The target was the antibiotic biosynthesis monooxygenase from Leptospira.

Target sequence: MIVIVSSYKVLEEKIEEFKRVSAEMAKESLETEEGVLRLDVLQGDGDAARFLFIEAYKSEAARKKHLETPQFVSWRRAVPEWFSQGSTSIQYLPIQTDLQK

Starting minibinder sequence: MSEVEKEYMRIFEAKVRELLEDYKENGTPEDIALVRRAAVDIAFDLGDDYAERHAGGDPVEGVSLFFDLINSMVRRVNAL

Predicted complex (target, then binder):
Amino acid sequence: MIVIVSSYKVLEEKIEEFKRVSAEMAKESLETEEGVLRLDVLQGDGDAARFLFIEAYKSEAARKKHLETPQFVSWRRAVPEWFSQGSTSIQYLPIQTDLQK
Amino acid sequence: MSEVEKEYMRIFEAKVRELLEDYKENGTPEDIALVRRAAVDIAFDLGDDYAERHAGGDPVEGVSLFFDLINSMVRRVNAL
């Protein structure tokens, strides 16, 4: 299982558009990609322009396949122009999670 | 920033400078949005080229290289 946590900050005028586009990509991936176990799109409660994605894939192969999907490619070409800061993506080791059942 | 990424950044800055010079000479206030759009298109093309040439056909590396370069370029575009 591969866990990625990604962080984004967007321009104030692009918050609603980022939410819609990101939620659509996440929904499509969860519905159509067997190897995508989790794709949470989270917004900062104290910072509405801050977003956190919690991603979980069955395997490295599943993650690679996700990055090639039409919905991900569309997302990655739409959202960077809306960033107000550089993004990060960090892999984590799952020590305890409900996905390990 | 790697030496390769610095080379791509120099190309990007030169193209943006050219856009800004044309805007200063011929543009209206509404044209700044077109300049920003053109700069983003240049950044995406360079990001795709960087990923294609340097990721060895690995989609994980390709996306990583694309975002590494795009993060730098988008900060420049947002300063316009």
């Amino acid at each position: 299982m591969i866990v990625i946590v990604s962080s984004y900050k967007v321009l104030e005028e692009k918050i609603e558009e980022f939410k819609r586009v990101s939620a659509e990509m996440a929904k499509e991936s969860l519905e159509t990609e067997e190897g995508v176990l989790r794709l949470d799109v989270l917004q900062g409660d104290g910072d509405a322009a801050r977003f956190l994605f919690i991603e979980a894939y069955k395997s490295e192969a599943a993650r690679k396949k996700h990055l090639e999907t039409p919905q991900f490619v569309s997302w990655r070409r739409a959202v960077p122009e809306w960033f107000s800061q550089g993004s990060t993506s960090i892999q984590y080791l799952p020590i305890q999670t409900d996905l390990q059942k | 920033m790697s030496e390769v990424e610095k080379e791509y950044m120099r190309i990007f800055e030169a193209k943006v400078r050219e856009l800004l010079e044309d805007y200063k000479e011929n543009g209206t206030p509404e044209d700044i949005a077109l300049v920003r759009r053109a700069a983003v298109d240049i950044a995406f093309d360079l990001g795709d080229d960087y990923a294609e040439r340097h990721a060895g056909g690995d989609p994980v590396e390709g996306v990583s290289l694309f975002f590494d370069l795009i993060n730098s370029m988008v900060r420049r575009v947002n300063a316009l």

All structures and binding effects were predicted by computation, and none was measured experimentally.

## Round 1: Tyr23→Leu

Tyr23→Leu, in helix 1 of the binder, was predicted to reduce affinity. Neither the variant nor its parent, the starting design, could be placed reliably on the target, so no contact explained the cost of exchanging an aromatic ring for an aliphatic side chain. The mutation was dropped.

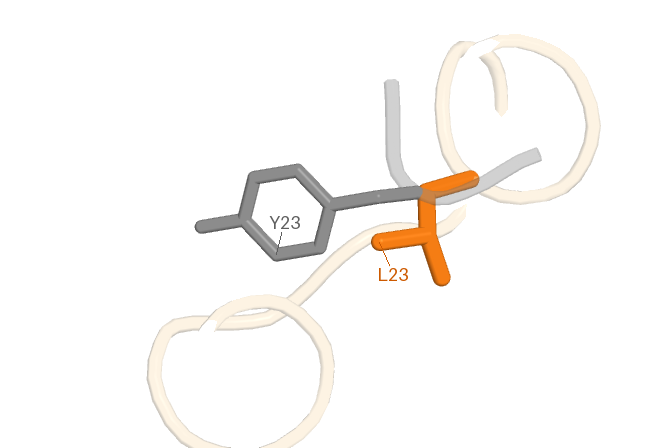
Tyr23→Leu is shown with the old side chain in gray and the new one in orange; target residues, blue in close-ups, are too distant to appear here. The close-ups each come from a single predicted structure, whose polar contacts are dashed; the discussion ignores those that don't recur across predictions.

## Round 2: Asn71→Thr

For Asn71→Thr, in helix 3, predicted binding went down. Threonine is shorter than asparagine and branches close to the backbone, but the binding mode was uncertain with either residue, and the decline could not be traced to a contact. Asn71 was kept.

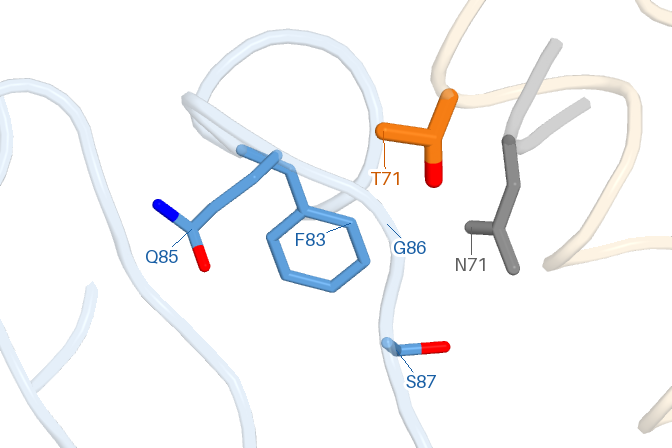
Asn71→Thr is shown with target Phe83, Gln85, Gly86 and Ser87.

## Round 3: Phe66→Lys

In the Phe66→Lys variant, the modelled interaction with the target was weakened. A hydrophobic ring on helix 3 gave way to a flexible, positively charged chain. The loss of nonpolar surface may have mattered, although neither design had a dependable placement against which to check this. Phe66 stayed.

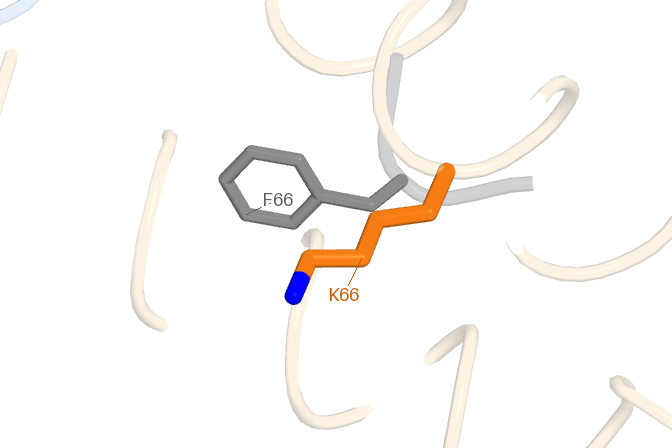
Phe66→Lys is shown with the old binder laid onto the new pose and no target residue in range.

## Round 4: Asp45→Glu

Asp45→Glu, in helix 2, was computed to lower affinity. The mutation kept the negative charge and lengthened the side chain by a methylene group. The binder's position on the target remained unresolved, leaving the result unexplained, and the starting design remained the parent.

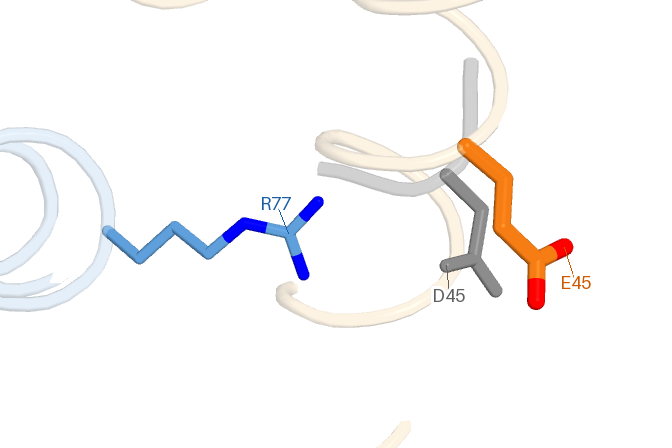
Asp45→Glu is shown with target Arg77.

## Round 5: Phe44→Leu

With Phe44→Leu, in helix 2, predicted binding rose sharply. Whereas the parent had no well-defined placement, the variant settled on the target with Leu44 resting against target Arg77. The hydrocarbon stem of an arginine offers a surface for nonpolar packing, and leucine plausibly fitted there where the larger, rigid phenyl ring did not. This variant became the parent.

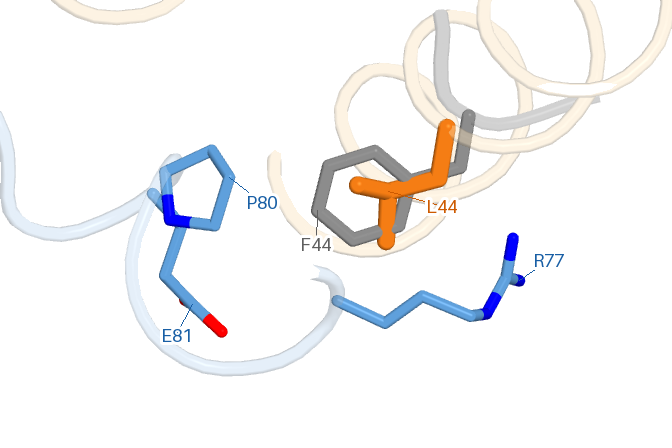
Phe44→Leu is shown with target Arg77, Pro80 and Glu81.

## Round 6: Val60→Lys

In the Val60→Lys variant, the predicted interaction was greatly weakened. Val60, on binder helix 3, had lain against Arg63, Lys64 and Leu67 of a target helix. Lysine still touched target Arg63 and Leu67 and formed a salt bridge with target Glu60, but it lost Lys64 and brought its positive charge close to that of Arg63. Repulsion and poorer packing probably outweighed the new ion pair. Val60 was retained.

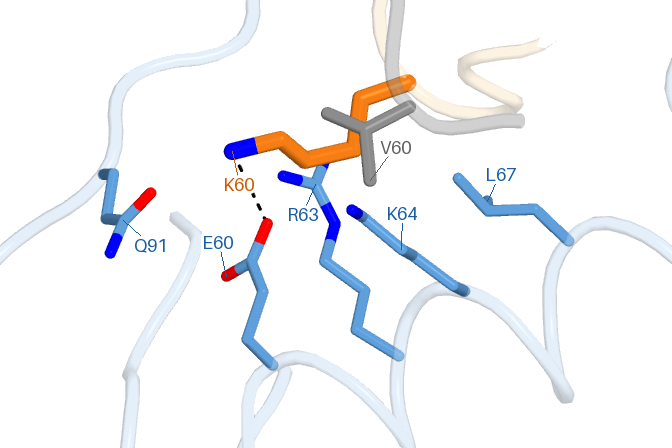
Val60→Lys is shown with target Glu60, Arg63, Lys64, Leu67 and Gln91.

## Round 7: Ala33→Pro

Ala33→Pro, in helix 2, was predicted to enhance affinity substantially. Neither residue made a persistent contact with the target. The gains appeared on binder helix 3, where Phe67 now met target Trp75, Ile70 met target Phe83, and Val74 met target Gln85.

Proline restricts the backbone, and it may have adjusted the arrangement of the helices so that these hydrophobic side chains seated better. The mutation was carried forward with Leu44 in the new parent.

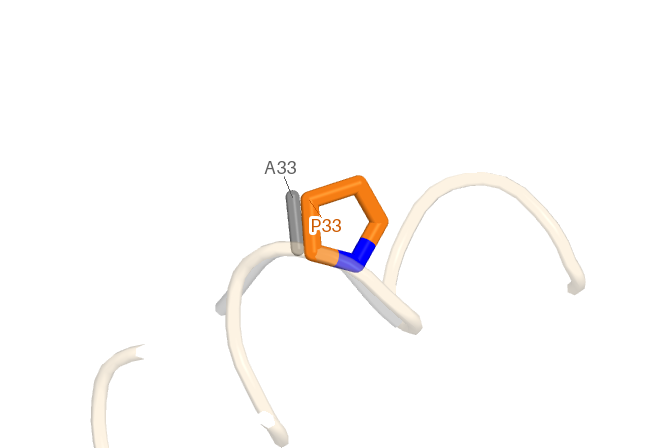
Ala33→Pro is shown with no target residue near enough to draw.

## Round 8: Arg75→Ala

For Arg75→Ala, predicted binding was essentially flat. This helix 3 position did not engage the target consistently before or after the mutation, which suggested that the long, charged side chain contributed little to the interface. With no clear gain, the parent was kept.

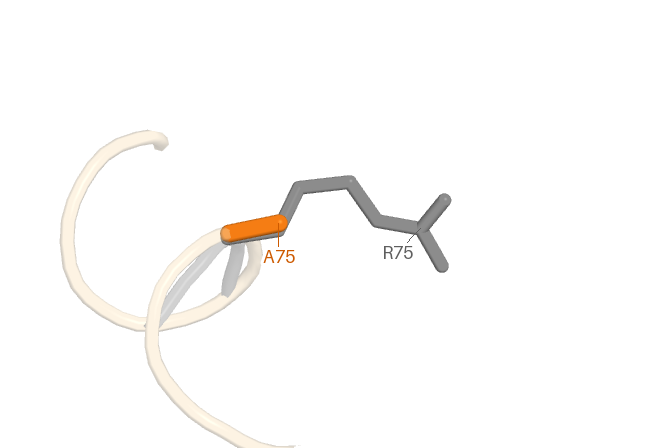
Arg75→Ala is shown with no target residue in range.

## Round 9: Leu44→Trp

In the Leu44→Trp variant, the computed interaction was much weaker. In the parent, Leu44 lay against target Arg77 and Pro80; with tryptophan, the binder could no longer be placed reliably. Both aromatic residues tried here, phenylalanine and tryptophan, thus left the binding mode uncertain, consistent with a site that had room for leucine but not for a bulky ring. Leu44 stayed.

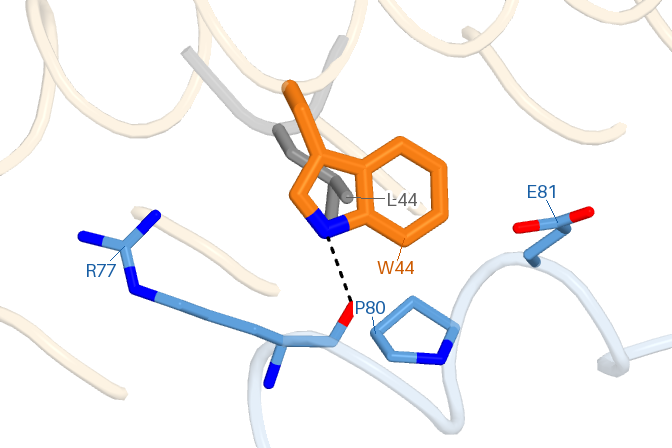
Leu44→Trp is shown with target Arg77, Pro80 and Glu81.

## Round 10: Glu13→Gln

Glu13→Gln, in helix 1, was predicted to reduce affinity severely. Neither side chain had a lasting contact with the target, yet the interface shifted. Binder Arg36 lost its hydrogen bond to the backbone of target Glu81, while binder Leu44 and Ile70 separated from target Pro80 and Phe83, respectively. New packing arose between binder Pro59 and target Leu67, and between binder Val74 and target Glu81.

The contacts did not reveal why removing a charge outside the interface had this effect. The mutation was discarded.

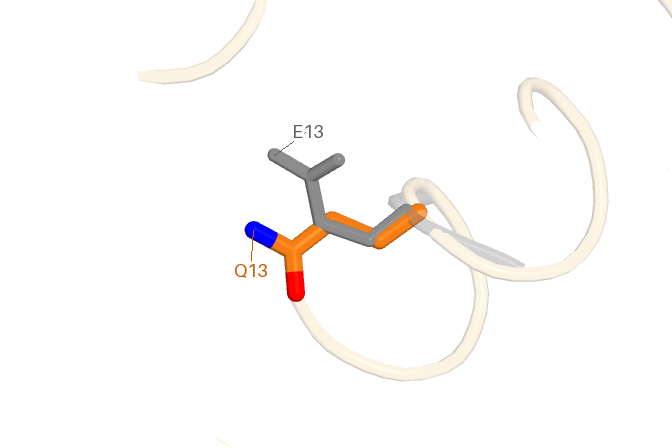
Glu13→Gln is shown with the old binder laid onto the new pose and no target residue close enough to draw.

## Round 11: Glu18→Ala

With Glu18→Ala, predicted binding stayed about level. This helix 1 position had no stable target contact in either design. Unlike the charge at position 13, this one appeared dispensable, but the mutation offered no advantage and was not adopted.

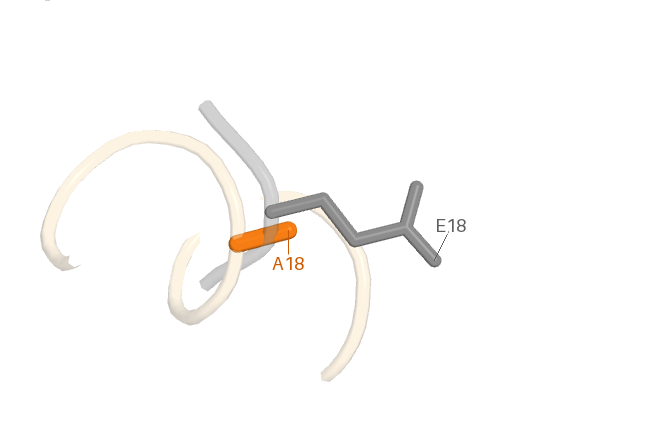
Glu18→Ala is shown without target residues, none being nearby.

## Round 12: Glu5→Gln

In the Glu5→Gln variant, the modelled interaction was largely preserved. Neither the acid nor its neutral amide counterpart held a contact with the target from this part of helix 1, in keeping with the lack of effect. The parent was unchanged.

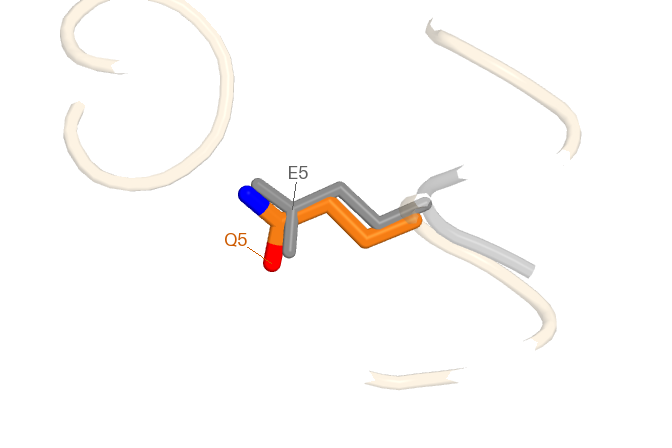
Glu5→Gln is shown with no target residue in range.

## Round 13: Asp48→Glu

Asp48→Glu, in helix 2, was computed to cause a large loss of affinity. Glutamate kept the salt bridges that aspartate had made with target Arg76 and Arg77, and added packing against Arg77. Binder Val74 also reached target Pro80 and Glu81. However, the hydrogen bond from binder Arg36 to the target Glu81 backbone disappeared, as did the contacts of Leu44 with target Pro80 and Ile70 with target Phe83.

Holding the same ion pairs with a longer side chain may have displaced the binder. Asp48 was retained.

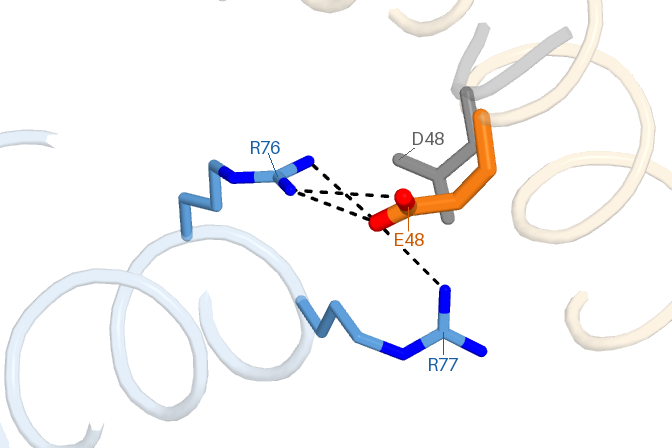
Asp48→Glu is shown with target Arg76 and Arg77.

## Round 14: Arg36→Gln

For Arg36→Gln, in helix 2, predicted binding fell steeply. Arginine had held target Glu81 through both a salt bridge and a hydrogen bond to its backbone, whereas the shorter, neutral glutamine made no sustained contact. Binder Leu44, Ile70 and Asn71 also lost their packing against target Pro80, Phe83 and Gly86, respectively.

New contacts of binder Pro59 with target Leu67 and binder Phe67 with target Pro80 apparently could not make up for these losses. Arg36 was kept.

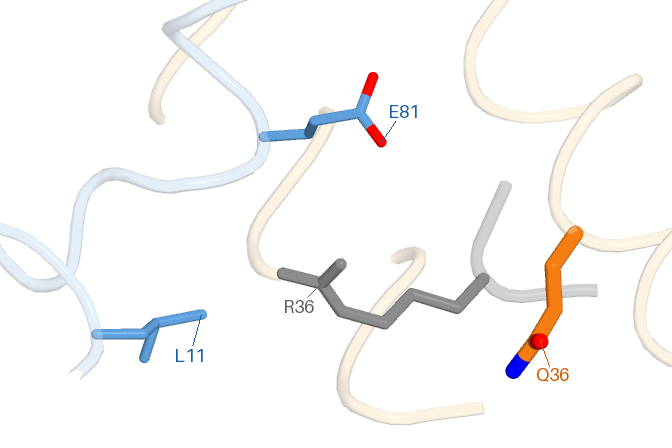
Arg36→Gln is shown with target Leu11 and Glu81.

## Round 15: Asn78→Leu

In the Asn78→Leu variant, the predicted interaction was greatly weakened. Asn78, on helix 3, had hydrogen-bonded to the backbone of Phe83 in a target loop. Leucine, similar in size but nonpolar, only grazed target Leu11, Glu81 and Phe83.

Binder Leu44 gained a backbone hydrogen bond to target Arg77 but left target Pro80. Binder Arg36 lost its bond to the target Glu81 backbone, and Ile70 parted from target Phe83. The amide probably helped position the binder along the loop, and the parent was retained.

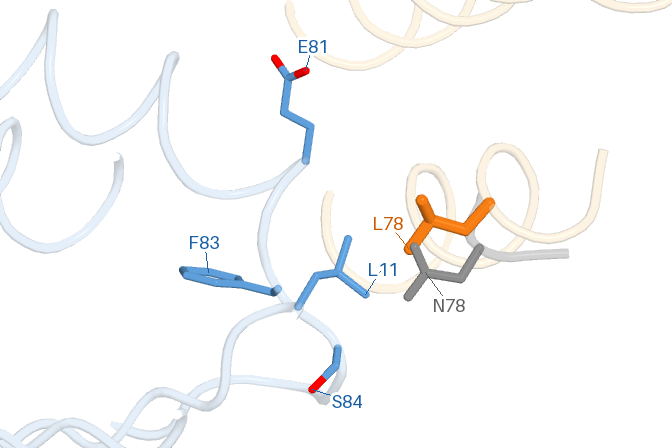
Asn78→Leu is shown with target Leu11, Glu81, Phe83 and Ser84.

## Round 16: Asn78→Ile

Asn78→Ile was predicted to reduce affinity strongly. The hydrogen bond to the target Phe83 backbone gave way to a marginal contact with target Glu81. Binder Ile70 and Val74 both came away from Phe83, and binder Arg36 lost its bond to the Glu81 backbone. The similar results with leucine and isoleucine pointed to the missing polar group, more than to branching, as the likely cause. Asn78 stayed.

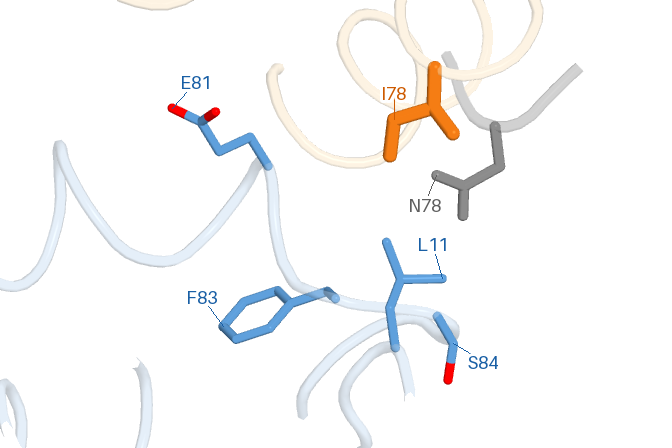
Asn78→Ile is shown with target Leu11, Glu81, Phe83 and Ser84.

## Round 17: Arg36→Lys

With Arg36→Lys, predicted binding dropped sharply. Despite its positive charge, lysine kept neither the salt bridge nor the backbone hydrogen bond with target Glu81. As with glutamine, binder Leu44, Ile70 and Asn71 lost contact with target Pro80, Phe83 and Gly86, respectively. Binder Pro59, Phe67 and Val74 gained contacts with target Leu67, Pro80 and Glu81, in that order.

Charge alone therefore seemed insufficient, and the site probably depended on arginine's reach and its multiple hydrogen-bond donors. The mutation was rejected.

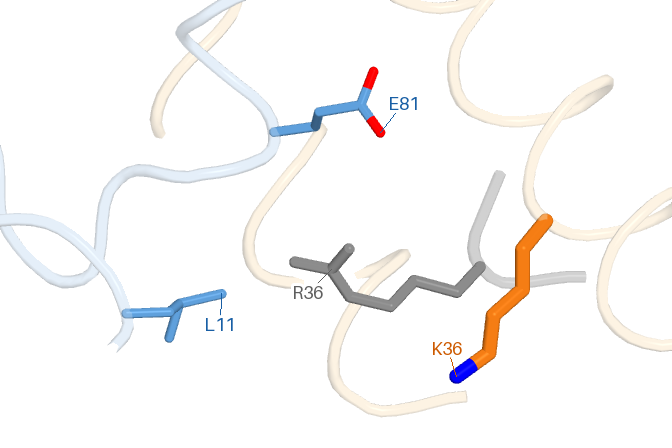
Arg36→Lys is shown with target Leu11 and Glu81.

## Round 18: Val74→Arg

In the Val74→Arg variant, the modelled interaction was much weaker. Valine, on helix 3, had sat against target Phe83 and Gln85, and arginine retained only Phe83. The hydrogen bond from binder Arg36 to the target Glu81 backbone was lost, along with the packing of Leu44 against target Pro80 and Ile70 against target Phe83.

Binder Pro59, Phe66 and Phe67 gained contacts with target Leu67, Arg77 and Pro80, respectively, suggesting that the long, charged side chain had pushed the binder into a less favorable position. Val74 was kept.

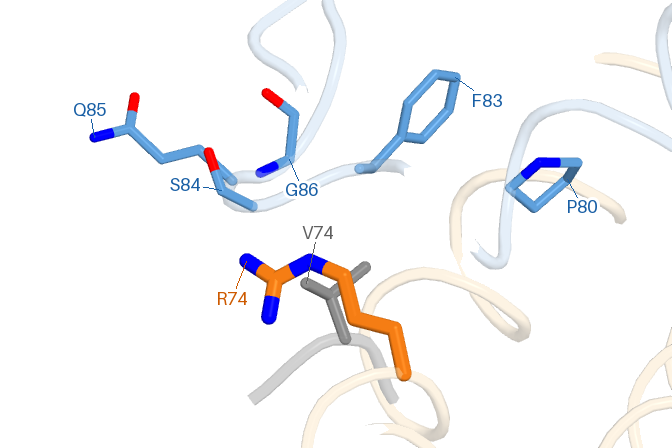
Val74→Arg is shown with target Pro80, Phe83, Ser84, Gln85 and Gly86.

## The best design and what the predictions favored

The best design carried Ala33→Pro and Phe44→Leu. It had a confidently modelled interface and was predicted to bind far better than the starting design.

Final sequence: MSEVEKEYMRIFEAKVRELLEDYKENGTPEDIPLVRRAAVDIALDLGDDYAERHAGGDPVEGVSLFFDLINSMVRRVNAL

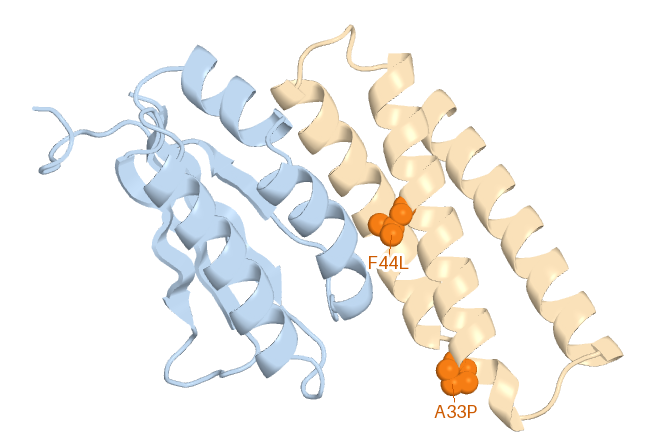
The whole final complex is shown with the target in pale blue, the binder in pale orange and the side chains that differ from the start as orange spheres.

Binder helices 2 and 3 carried the modelled interface. On helix 2, the predictions favored a medium-sized aliphatic residue, Leu44, against target Arg77 and Pro80, flanked by complementary charges. On one side, Arg36 and Arg37 formed salt bridges with target Glu81, with Val40 packed alongside and Arg36 also reaching its backbone. On the other, the short acids Asp45 and Asp48 paired with target Arg77, and Asp48 also with target Arg76.

Helix 3 supplied mostly nonpolar surface. Its Pro59, Val60 and Val63 covered the target patch formed by Arg63, Lys64, Leu67, Glu68 and Phe72. Binder Phe66, Phe67, Ile70 and Val74 continued across target Trp75, Arg76, Pro80, Phe83 and Gln85. Amides secured the target loop, with binder Asn71 hydrogen-bonding to Ser87 and binder Asn78 to the Phe83 backbone. Binder positions 37, 40, 59, 63, 67 and 70 were never varied, and positions 45, 66 and 71 were varied only before a binding mode emerged, so their preferences were less certain.

Overall, the predictions favored a binder with arginine at 36, leucine at 44, aspartate at 48, compact hydrophobic residues at 60 and 74, and asparagine at 78, supported from outside the interface by Pro33 and Glu13. They disfavored aromatic bulk at 44, long cationic side chains at 60 or 74, and hydrophobic replacements at 78. They also disfavored lysine at 36 and glutamate at 48, where side-chain length and geometry appeared to matter even when the charge was conserved.